Binding a loop surface on a nitrite reductase small subunit

The site posed a problem of mixed chemistry. Built almost entirely from loops, it set exposed leucines, a valine and a phenylalanine beside small residues and positively charged arginines. A binder had to cover the nonpolar patches while accommodating the polar groups between them. The target was the small subunit of an actinomycete NAD(P)H nitrite reductase, and the binder was a helical miniprotein of 66 residues. All structures and binding effects described here were computed, and none was measured.

Target: MTIQDAPAVTLQIELSGAWLPVCEITRLTPGRGMAALLPDGRQAAVFLDRAGTPYAIDNRDPFTGAQVLSRGLLGSADGRPFVASPLLKQRFDLATGRCLDDDEVSVGVYPVRRA

Starting binder: DEEWFRSMITPFIKYYLKKGFSYEEIKKKLIEVLRDFLENEGYPDREKELKKQLKLFDEIYEELTQ

Folding the sequences together gives this model.
């Protein structure tokens, strides 16, 4: 007897022209993020919104340097999804990486897809 | 785990030390941050975990200020 799960859907991010697997989408809970260690030593924070749209940004909080954004609190401002740092509460737009609370600060954004 | 909390607490302390905050002020701020974080993460025994992480805070603070 063979027990088969539904086909696995993997989130991938693009780094330096290559698509890298990050996690199975079933490991993500809408409204929560997950950190992924990249081959170059950086960490990405990966999120899934309620519509199933994936996002990937740097995990590093640029104010403190802490690798914490994947564990931030998700929210929305004027239809724009953001994550708030758990340390200092600065909000980062998940689509653009721009800090909503300081125009001079941003985080990196990674192309992300379902595969 | 302890490695993740160390990676969170260390830069938190450095940030506020750079701004001239005292041990007591930094500790008070971290308690607020940790309580919010532990609640949002759904930890089952938040007070026990808070005490554990405050011991870690003291260790890291000592390391950074010696």
């Amino acid at each position: 007897m063979t027990i088969q799960d539904a086909p696995a859907v993997t989130l991938q991010i693009e780094l330096s022209g290559a698509w890298l697997p990050v996690c199975e989408i079933t490991r993500l809970t809408p409204g929560r993020g997950m950190a992924a260690l990249l081959p170059d030593g950086r960490q990405a924070a990966v999120f899934l919104d309620r519509a199933g749209t994936p996002y990937a940004i740097d995990n590093r909080d640029p104010f403190t340097g802490a690798q914490v954004l994947s564990r931030g609190l998700l929210g929305s401002a004027d239809g724009r999804p953001f994550v708030a740092s758990p340390l200092l509460k600065q909000r980062f737009d998940l689509a653009t990486g721009r800090c909503l609370d300081d125009d001079e600060v941003s985080v990196g954004v990674y192309p992300v897809r379902r595969a | 785990d302890e490695e993740w909390f160390r990676s969170m607490i260390t830069p938190f302390i450095k940030y506020y030390l750079k701004k001239g905050f005292s041990y007591e002020e930094i500790k008070k701020k971290l308690i607020e941050v940790l309580r919010d974080f532990l609640e949002n993460e759904g930890y089952p025994d938040r007070e026990k975990e808070l005490k554990k992480q405050l011991k870690l805070f003291d260790e890291i603070y000592e390391e950074l200020t010696q």

At the start, the binder's first helix laid W4, M8, P11, F12, Y15 and Y16 across the target's F63–R71 stretch and its L87 and L88. The second helix contributed V33, D36, F37, N40 and E41, reaching the target's R32, R71, L87 and K89. Each mutant was made from the best design so far, called the parent sequence, and compared with it. Replacements always refer to the binder.

Mutant 1. With P11→T, the predicted interface was far worse than that of the parent sequence. In the first helix, the proline ring had rested on the target's T64 and A66, whereas the mutant could not be placed reliably on the target. Threonine branches close to the backbone and adds a hydroxyl, either of which may have spoiled the fit.

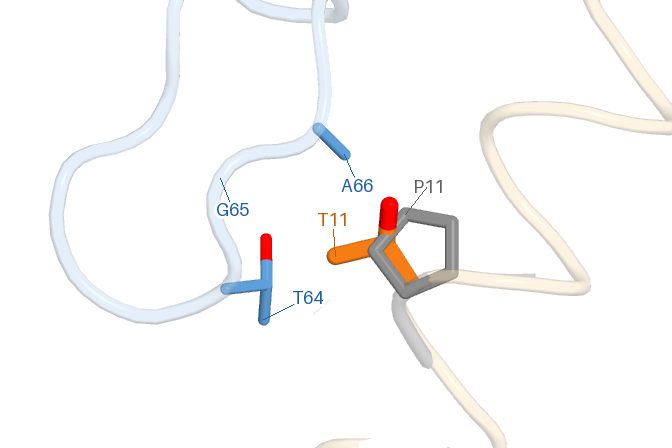
P11→T overlaid on the parent's pose by target T64, G65 and A66, with the old side chain gray, the new one orange and target residues blue. In every panel, a dashed line is a polar contact in that particular model; the text follows the consensus of the predictions, so the two can differ.

Mutant 2. Combining W4→Y, V33→A and E41→Q gave a mutant expected to bind about as avidly as the parent sequence. Y4 kept contact with target R71 and made a backbone hydrogen bond to it, but left V68. A33 still reached target L87, while Q41 gave up the salt bridge to R32 and only grazed the two arginines. Elsewhere, binder S7 gained a hydrogen bond to R71, and M8 and N40 picked up target P86 and L73, but F37 lost R71 and N40 lost its bond to R32. Gains and losses apparently balanced, and the parent was kept.

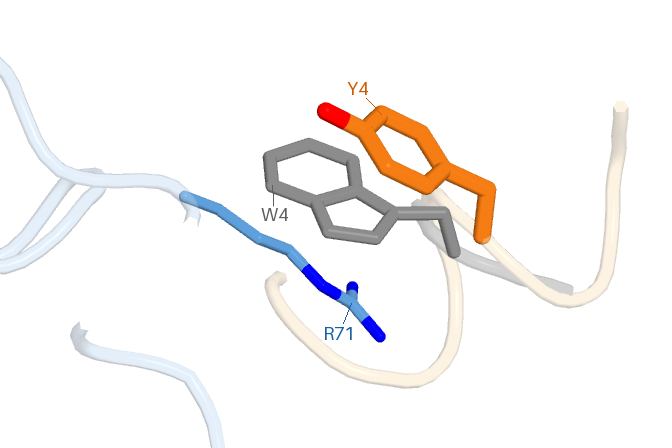
W4→Y beside target R71, with the old binder overlaid on the new pose.

Mutant 3. Modelling placed Y15→F, F37→Y and E41→T together far below the parent sequence. Binder Y15 had covered the target's F63, T64 and L88, F37 had leaned on R71, and E41 had paired with R32. The mutant removed one hydroxyl, added another and erased a charge. No dependable complex emerged, and the loss could not be assigned to any one replacement.

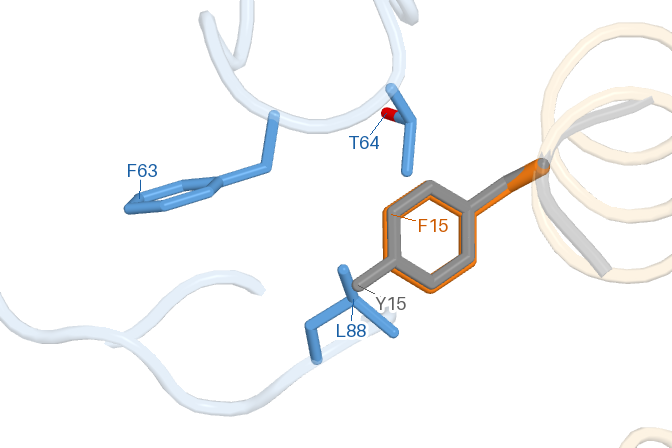
Y15→F overlaid on the parent's pose by target F63, T64 and L88.

Mutant 4. For P11→Y, the computed interface was far poorer than the parent's, with no well-defined binding mode. Proline had sat directly against the target's T64 and A66, and the long, rigid phenol side chain may have found no room along that loop.

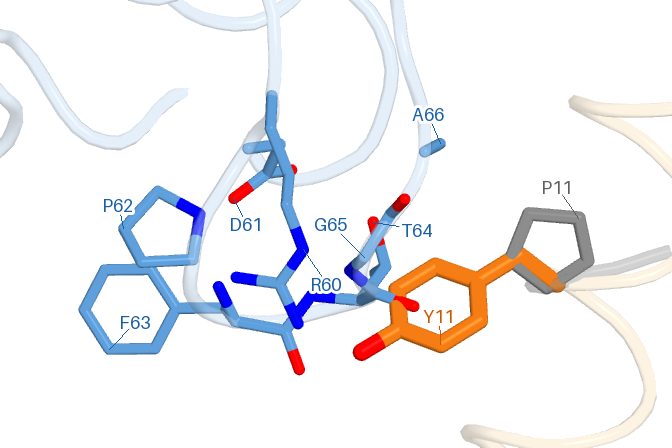
P11→Y overlaid on the parent's pose by target residues R60 through A66.

Mutant 5. The Y16→L mutant was predicted to bind more avidly than the parent sequence, and it became the new parent. Tyrosine had touched target L88 from the first helix, yet leucine made no lasting target contact, so the contacts did not explain the gain. Leucine favors helices and may have helped by steadying the binder itself.

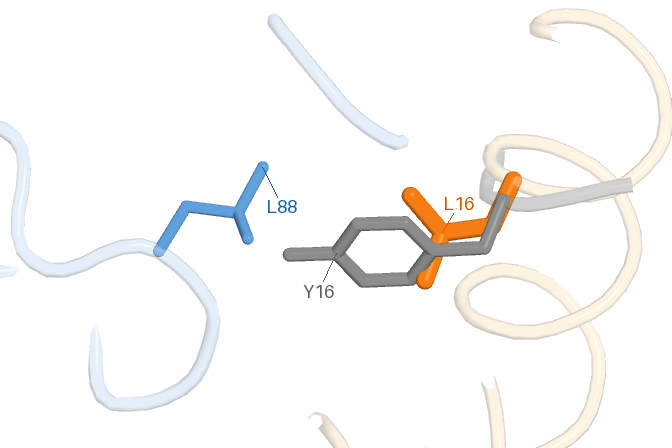
Y16→L near target L88.

Mutant 6. Calculation put P11→V far below the parent sequence, which now carried L16. Proline's contact with target A66 gave way to an uncertain placement of the whole binder. Valine resembles threonine in shape but has no hydroxyl, suggesting that a small nonpolar side chain was not sufficient here.

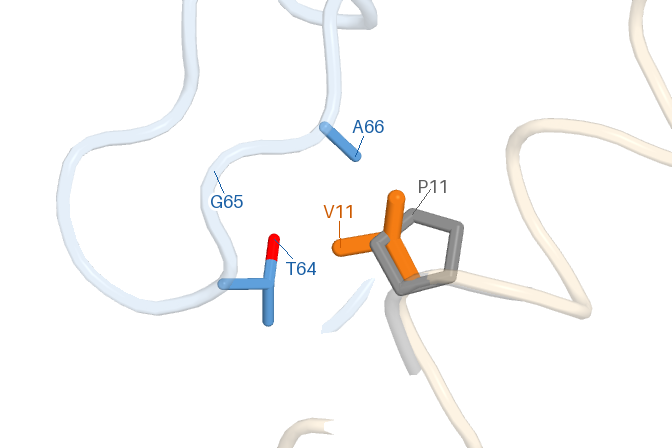
P11→V overlaid on the parent's pose by target T64, G65 and A66.

Mutant 7. The modelled interface for E41→D was worse than that of the parent sequence. From the second helix, glutamate had formed salt bridges with target R32 and R71, plus a backbone hydrogen bond to R32. Aspartate kept both bridges but lost the hydrogen bond. Being one methylene shorter, it probably reached the arginines with less favorable geometry.

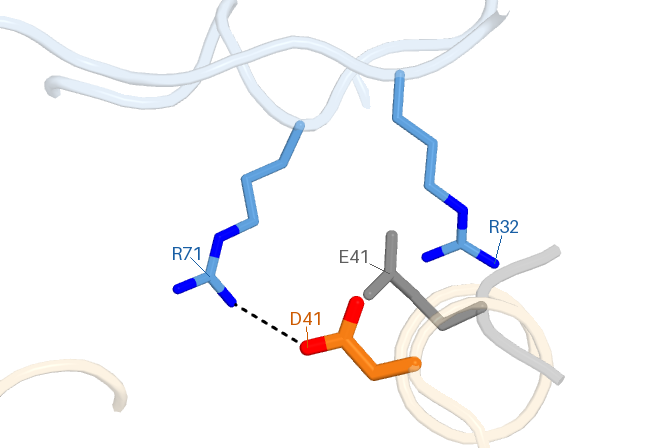
E41→D with target R32 and R71.

Mutant 8. The M8→N mutant was expected to bind far less avidly than the parent sequence. Methionine had extended from the first helix to the target's V68 and L87, and without it the model found no convincing complex. A short, polar amide was presumably a poor cover for two hydrocarbon side chains.

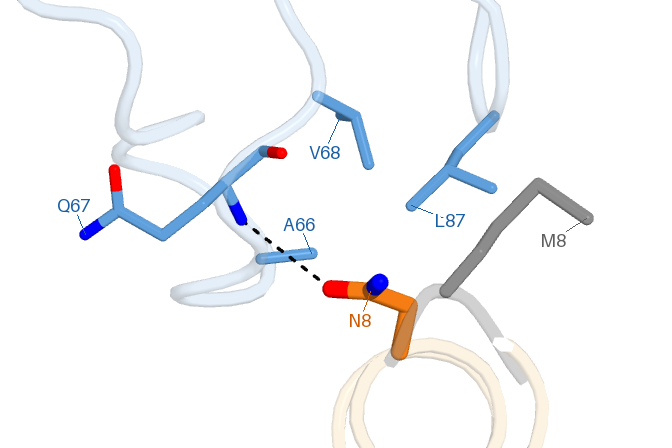
M8→N among target A66, Q67, V68 and L87.

Mutant 9. Prediction ranked P11→N far beneath the parent sequence. Where proline had met target A66, asparagine left the binder without a settled position. Its amide could in principle bond to the loop's backbone, but that capacity apparently did not make up for the ring.

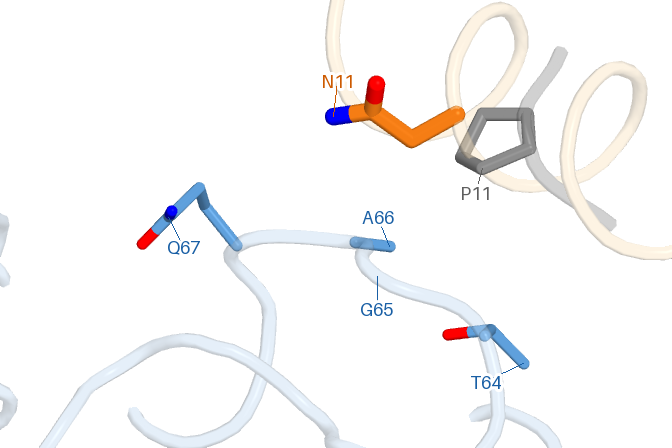
P11→N near target T64, G65, A66 and Q67.

Mutant 10. With P11→I, the predicted interface was far worse than the parent's. Proline's contact with target A66 again had no reliable counterpart. Isoleucine, like threonine and valine, branches at the beta carbon, a shape that may have fitted this loop badly, though that could not account for tyrosine or asparagine.

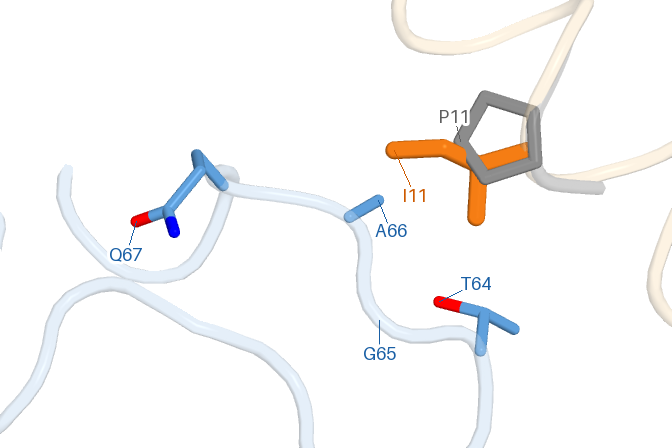
P11→I overlaid on the parent's pose by target T64, G65, A66 and Q67.

Mutant 11. The mutant bearing F12→K, D36→N and E41→R was predicted to bind far less avidly than the parent sequence, and its placement was unresolved. Binder F12 had covered target L87, D36 had paired with K89, and E41 with R32 and R71. All three replacements shifted the charge toward positive opposite a basic surface. Repulsion and lost nonpolar cover were both plausible causes, but were not separated.

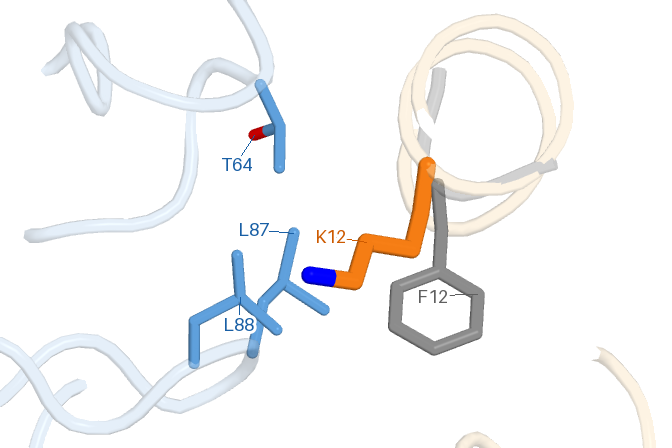
F12→K overlaid on the parent's pose by target T64, L87 and L88.

Mutant 12. Modelling placed M8→I, D36→E and E41→Y together below the parent sequence. I8 kept target V68 but no longer reached L87, and E36 preserved the salt bridge to K89. Y41 lay against R71, giving up both salt bridges and the hydrogen bond to R32. The shorter reach at position 8 or the missing charge at 41 could each have contributed.

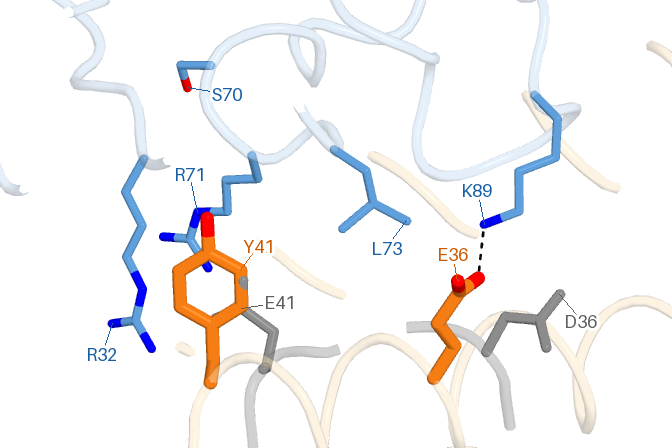
E41→Y and D36→E with target R32, S70, R71, L73 and K89.

Mutant 13. The computed interface for D36→Y was better than that of the parent sequence, and the replacement was carried forward. Aspartate had formed a salt bridge from the second helix to target K89. Tyrosine instead lay against the target's L73 and P86 and hydrogen-bonded to the backbone of R71 and G72. An exposed ion pair competes with water, so a ring that buried nonpolar surface while anchoring its hydroxyl was probably the better trade.

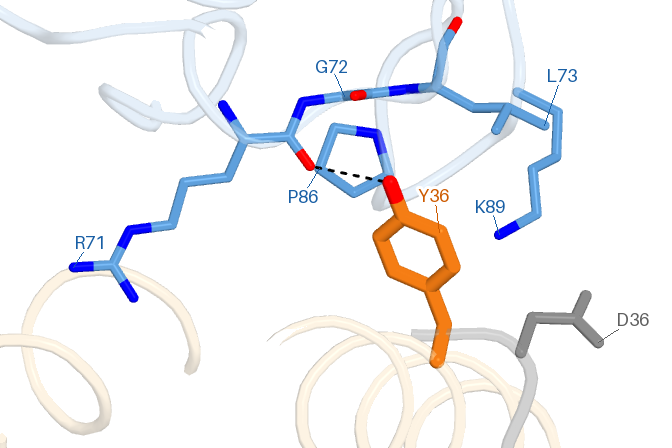
D36→Y with target R71, G72, L73, P86 and K89.

Mutant 14. Together, P11→H, F37→L and N40→Q gave a mutant expected to bind more avidly than the parent sequence, and all three were adopted. H11 spread across the target's T64, G65 and A66, where the parent's proline had touched only A66. L37 kept target R71 and P86 but released L87, and Q40, like asparagine, only brushed R32. Binder W4 also gained a hydrogen bond to the backbone of target Q67. A compact, flat imidazole may have suited the loop where the earlier substitutes did not. However, histidine was never tested alone, and those substitutes had all been tried before Y36 was present.

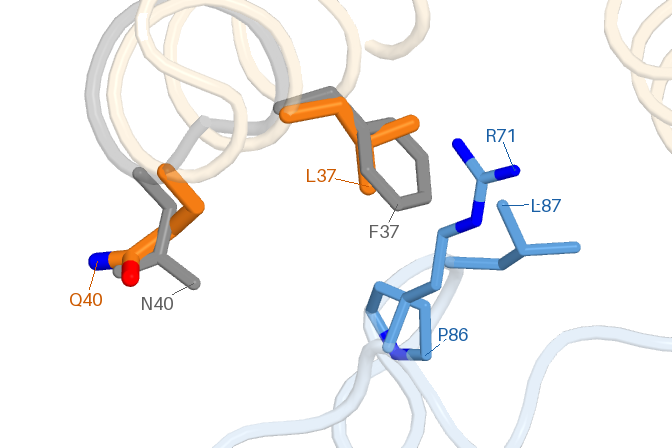
F37→L and N40→Q with target R71, P86 and L87.

Mutant 15. Calculation put W4→E far below the parent sequence, with no trustworthy bound arrangement. Near the start of the first helix, tryptophan had covered target V68 and R71 and bonded to the Q67 backbone. Although glutamate complemented the arginine's charge, it lacked a broad ring. Since tyrosine had been tolerated here in mutant 2, aromatic surface seemed the more important property.

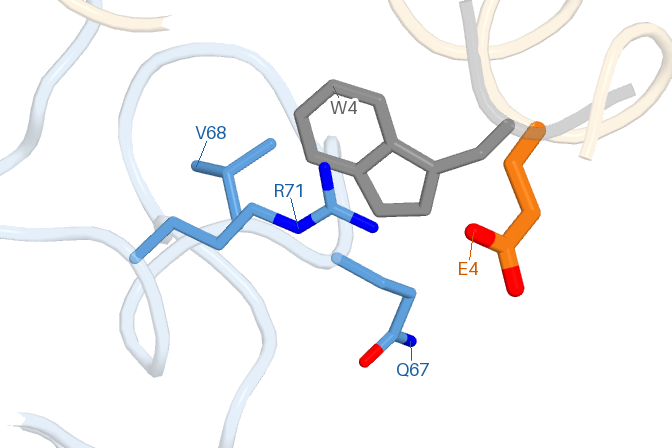
W4→E overlaid on the parent's pose by target Q67, V68 and R71.

Mutant 16. The predicted interface for Y15→W was worse than that of the parent sequence. Both side chains met the target's F63, T64 and L88, so the contacts alone gave no reason. The larger indole may have fitted the same patch less comfortably.

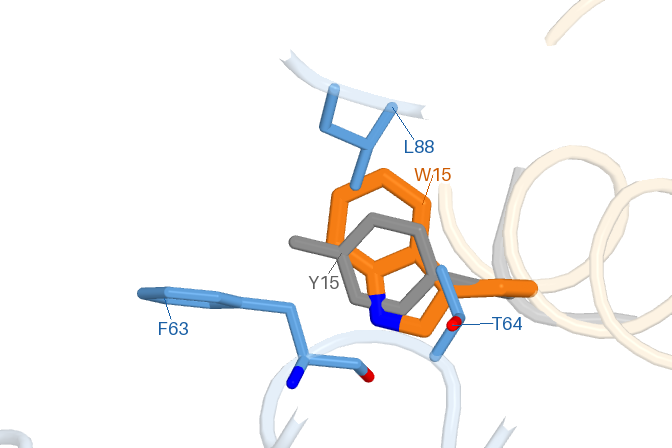
Y15→W with target F63, T64 and L88.

Mutant 17. The I13→V mutant was expected to bind about as well as the parent sequence and was not adopted. Neither residue kept up any contact with the target from this first-helix position, and removing one methylene apparently mattered little.

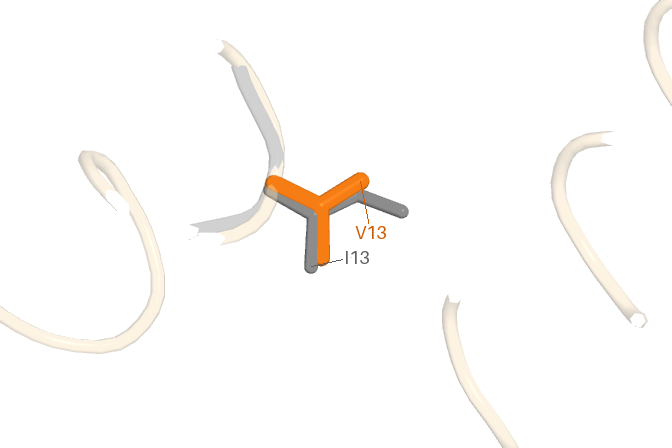
I13→V, with no target residue near enough to draw.

Mutant 18. Modelling placed Y61→H roughly level with the parent sequence, which was retained. This position lay in the third helix, and neither side chain engaged the target consistently. Binder Q40 gained a backbone hydrogen bond to target R32, without an evident benefit.

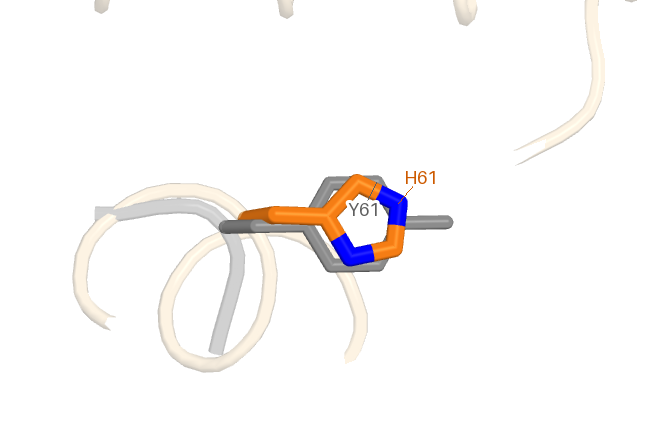
Y61→H, with no target residue near enough to draw.

The best design was mutant 14, carrying P11→H, Y16→L, D36→Y, F37→L and N40→Q. Its predicted binding was far better than that of the starting binder, and its interface was modelled with confidence.

Final binder: DEEWFRSMITHFIKYLLKKGFSYEEIKKKLIEVLRYLLEQEGYPDREKELKKQLKLFDEIYEELTQ

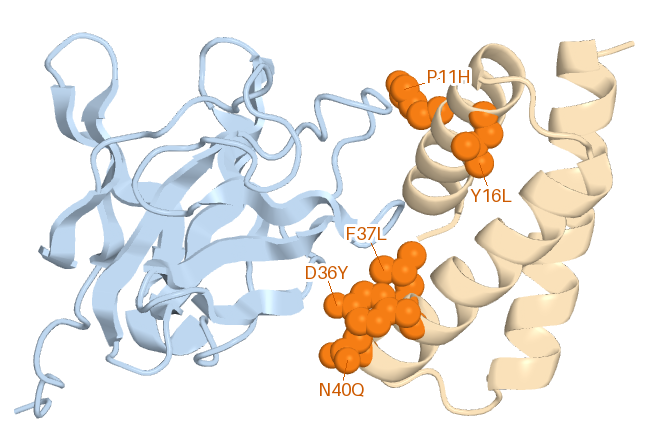
The whole final complex, with the target pale blue, the binder pale orange and side chains that differ from the start as orange spheres.

On the binder's first helix, the predictions favored an aromatic ring at position 4 against target V68 and R71, a long nonpolar chain at 8 spanning V68 and L87, and tyrosine at 15 over F63, T64 and L88. Binder F12 and V33 completed the cover on target L87, though neither was varied alone. Position 11, facing target T64–A66, was selective, accepting proline or, alongside other replacements, histidine. Leucine was preferred to tyrosine at 16 despite making no steady contact.

On the second helix, the predictions favored tyrosine at 36, combining packing on target P86 with hydrogen bonds to the R71 and G72 backbone, over a salt bridge to K89. Leucine served at 37 against R71 and P86. Glutamate was preferred to aspartate at 41 opposite R32, although glutamine was tolerated in one combination.

The predictions argued against glutamate at 4, asparagine at 8, tryptophan at 15, and beta-branched residues, asparagine or tyrosine at 11. Less directly, they also discouraged adding positive charge opposite this basic site.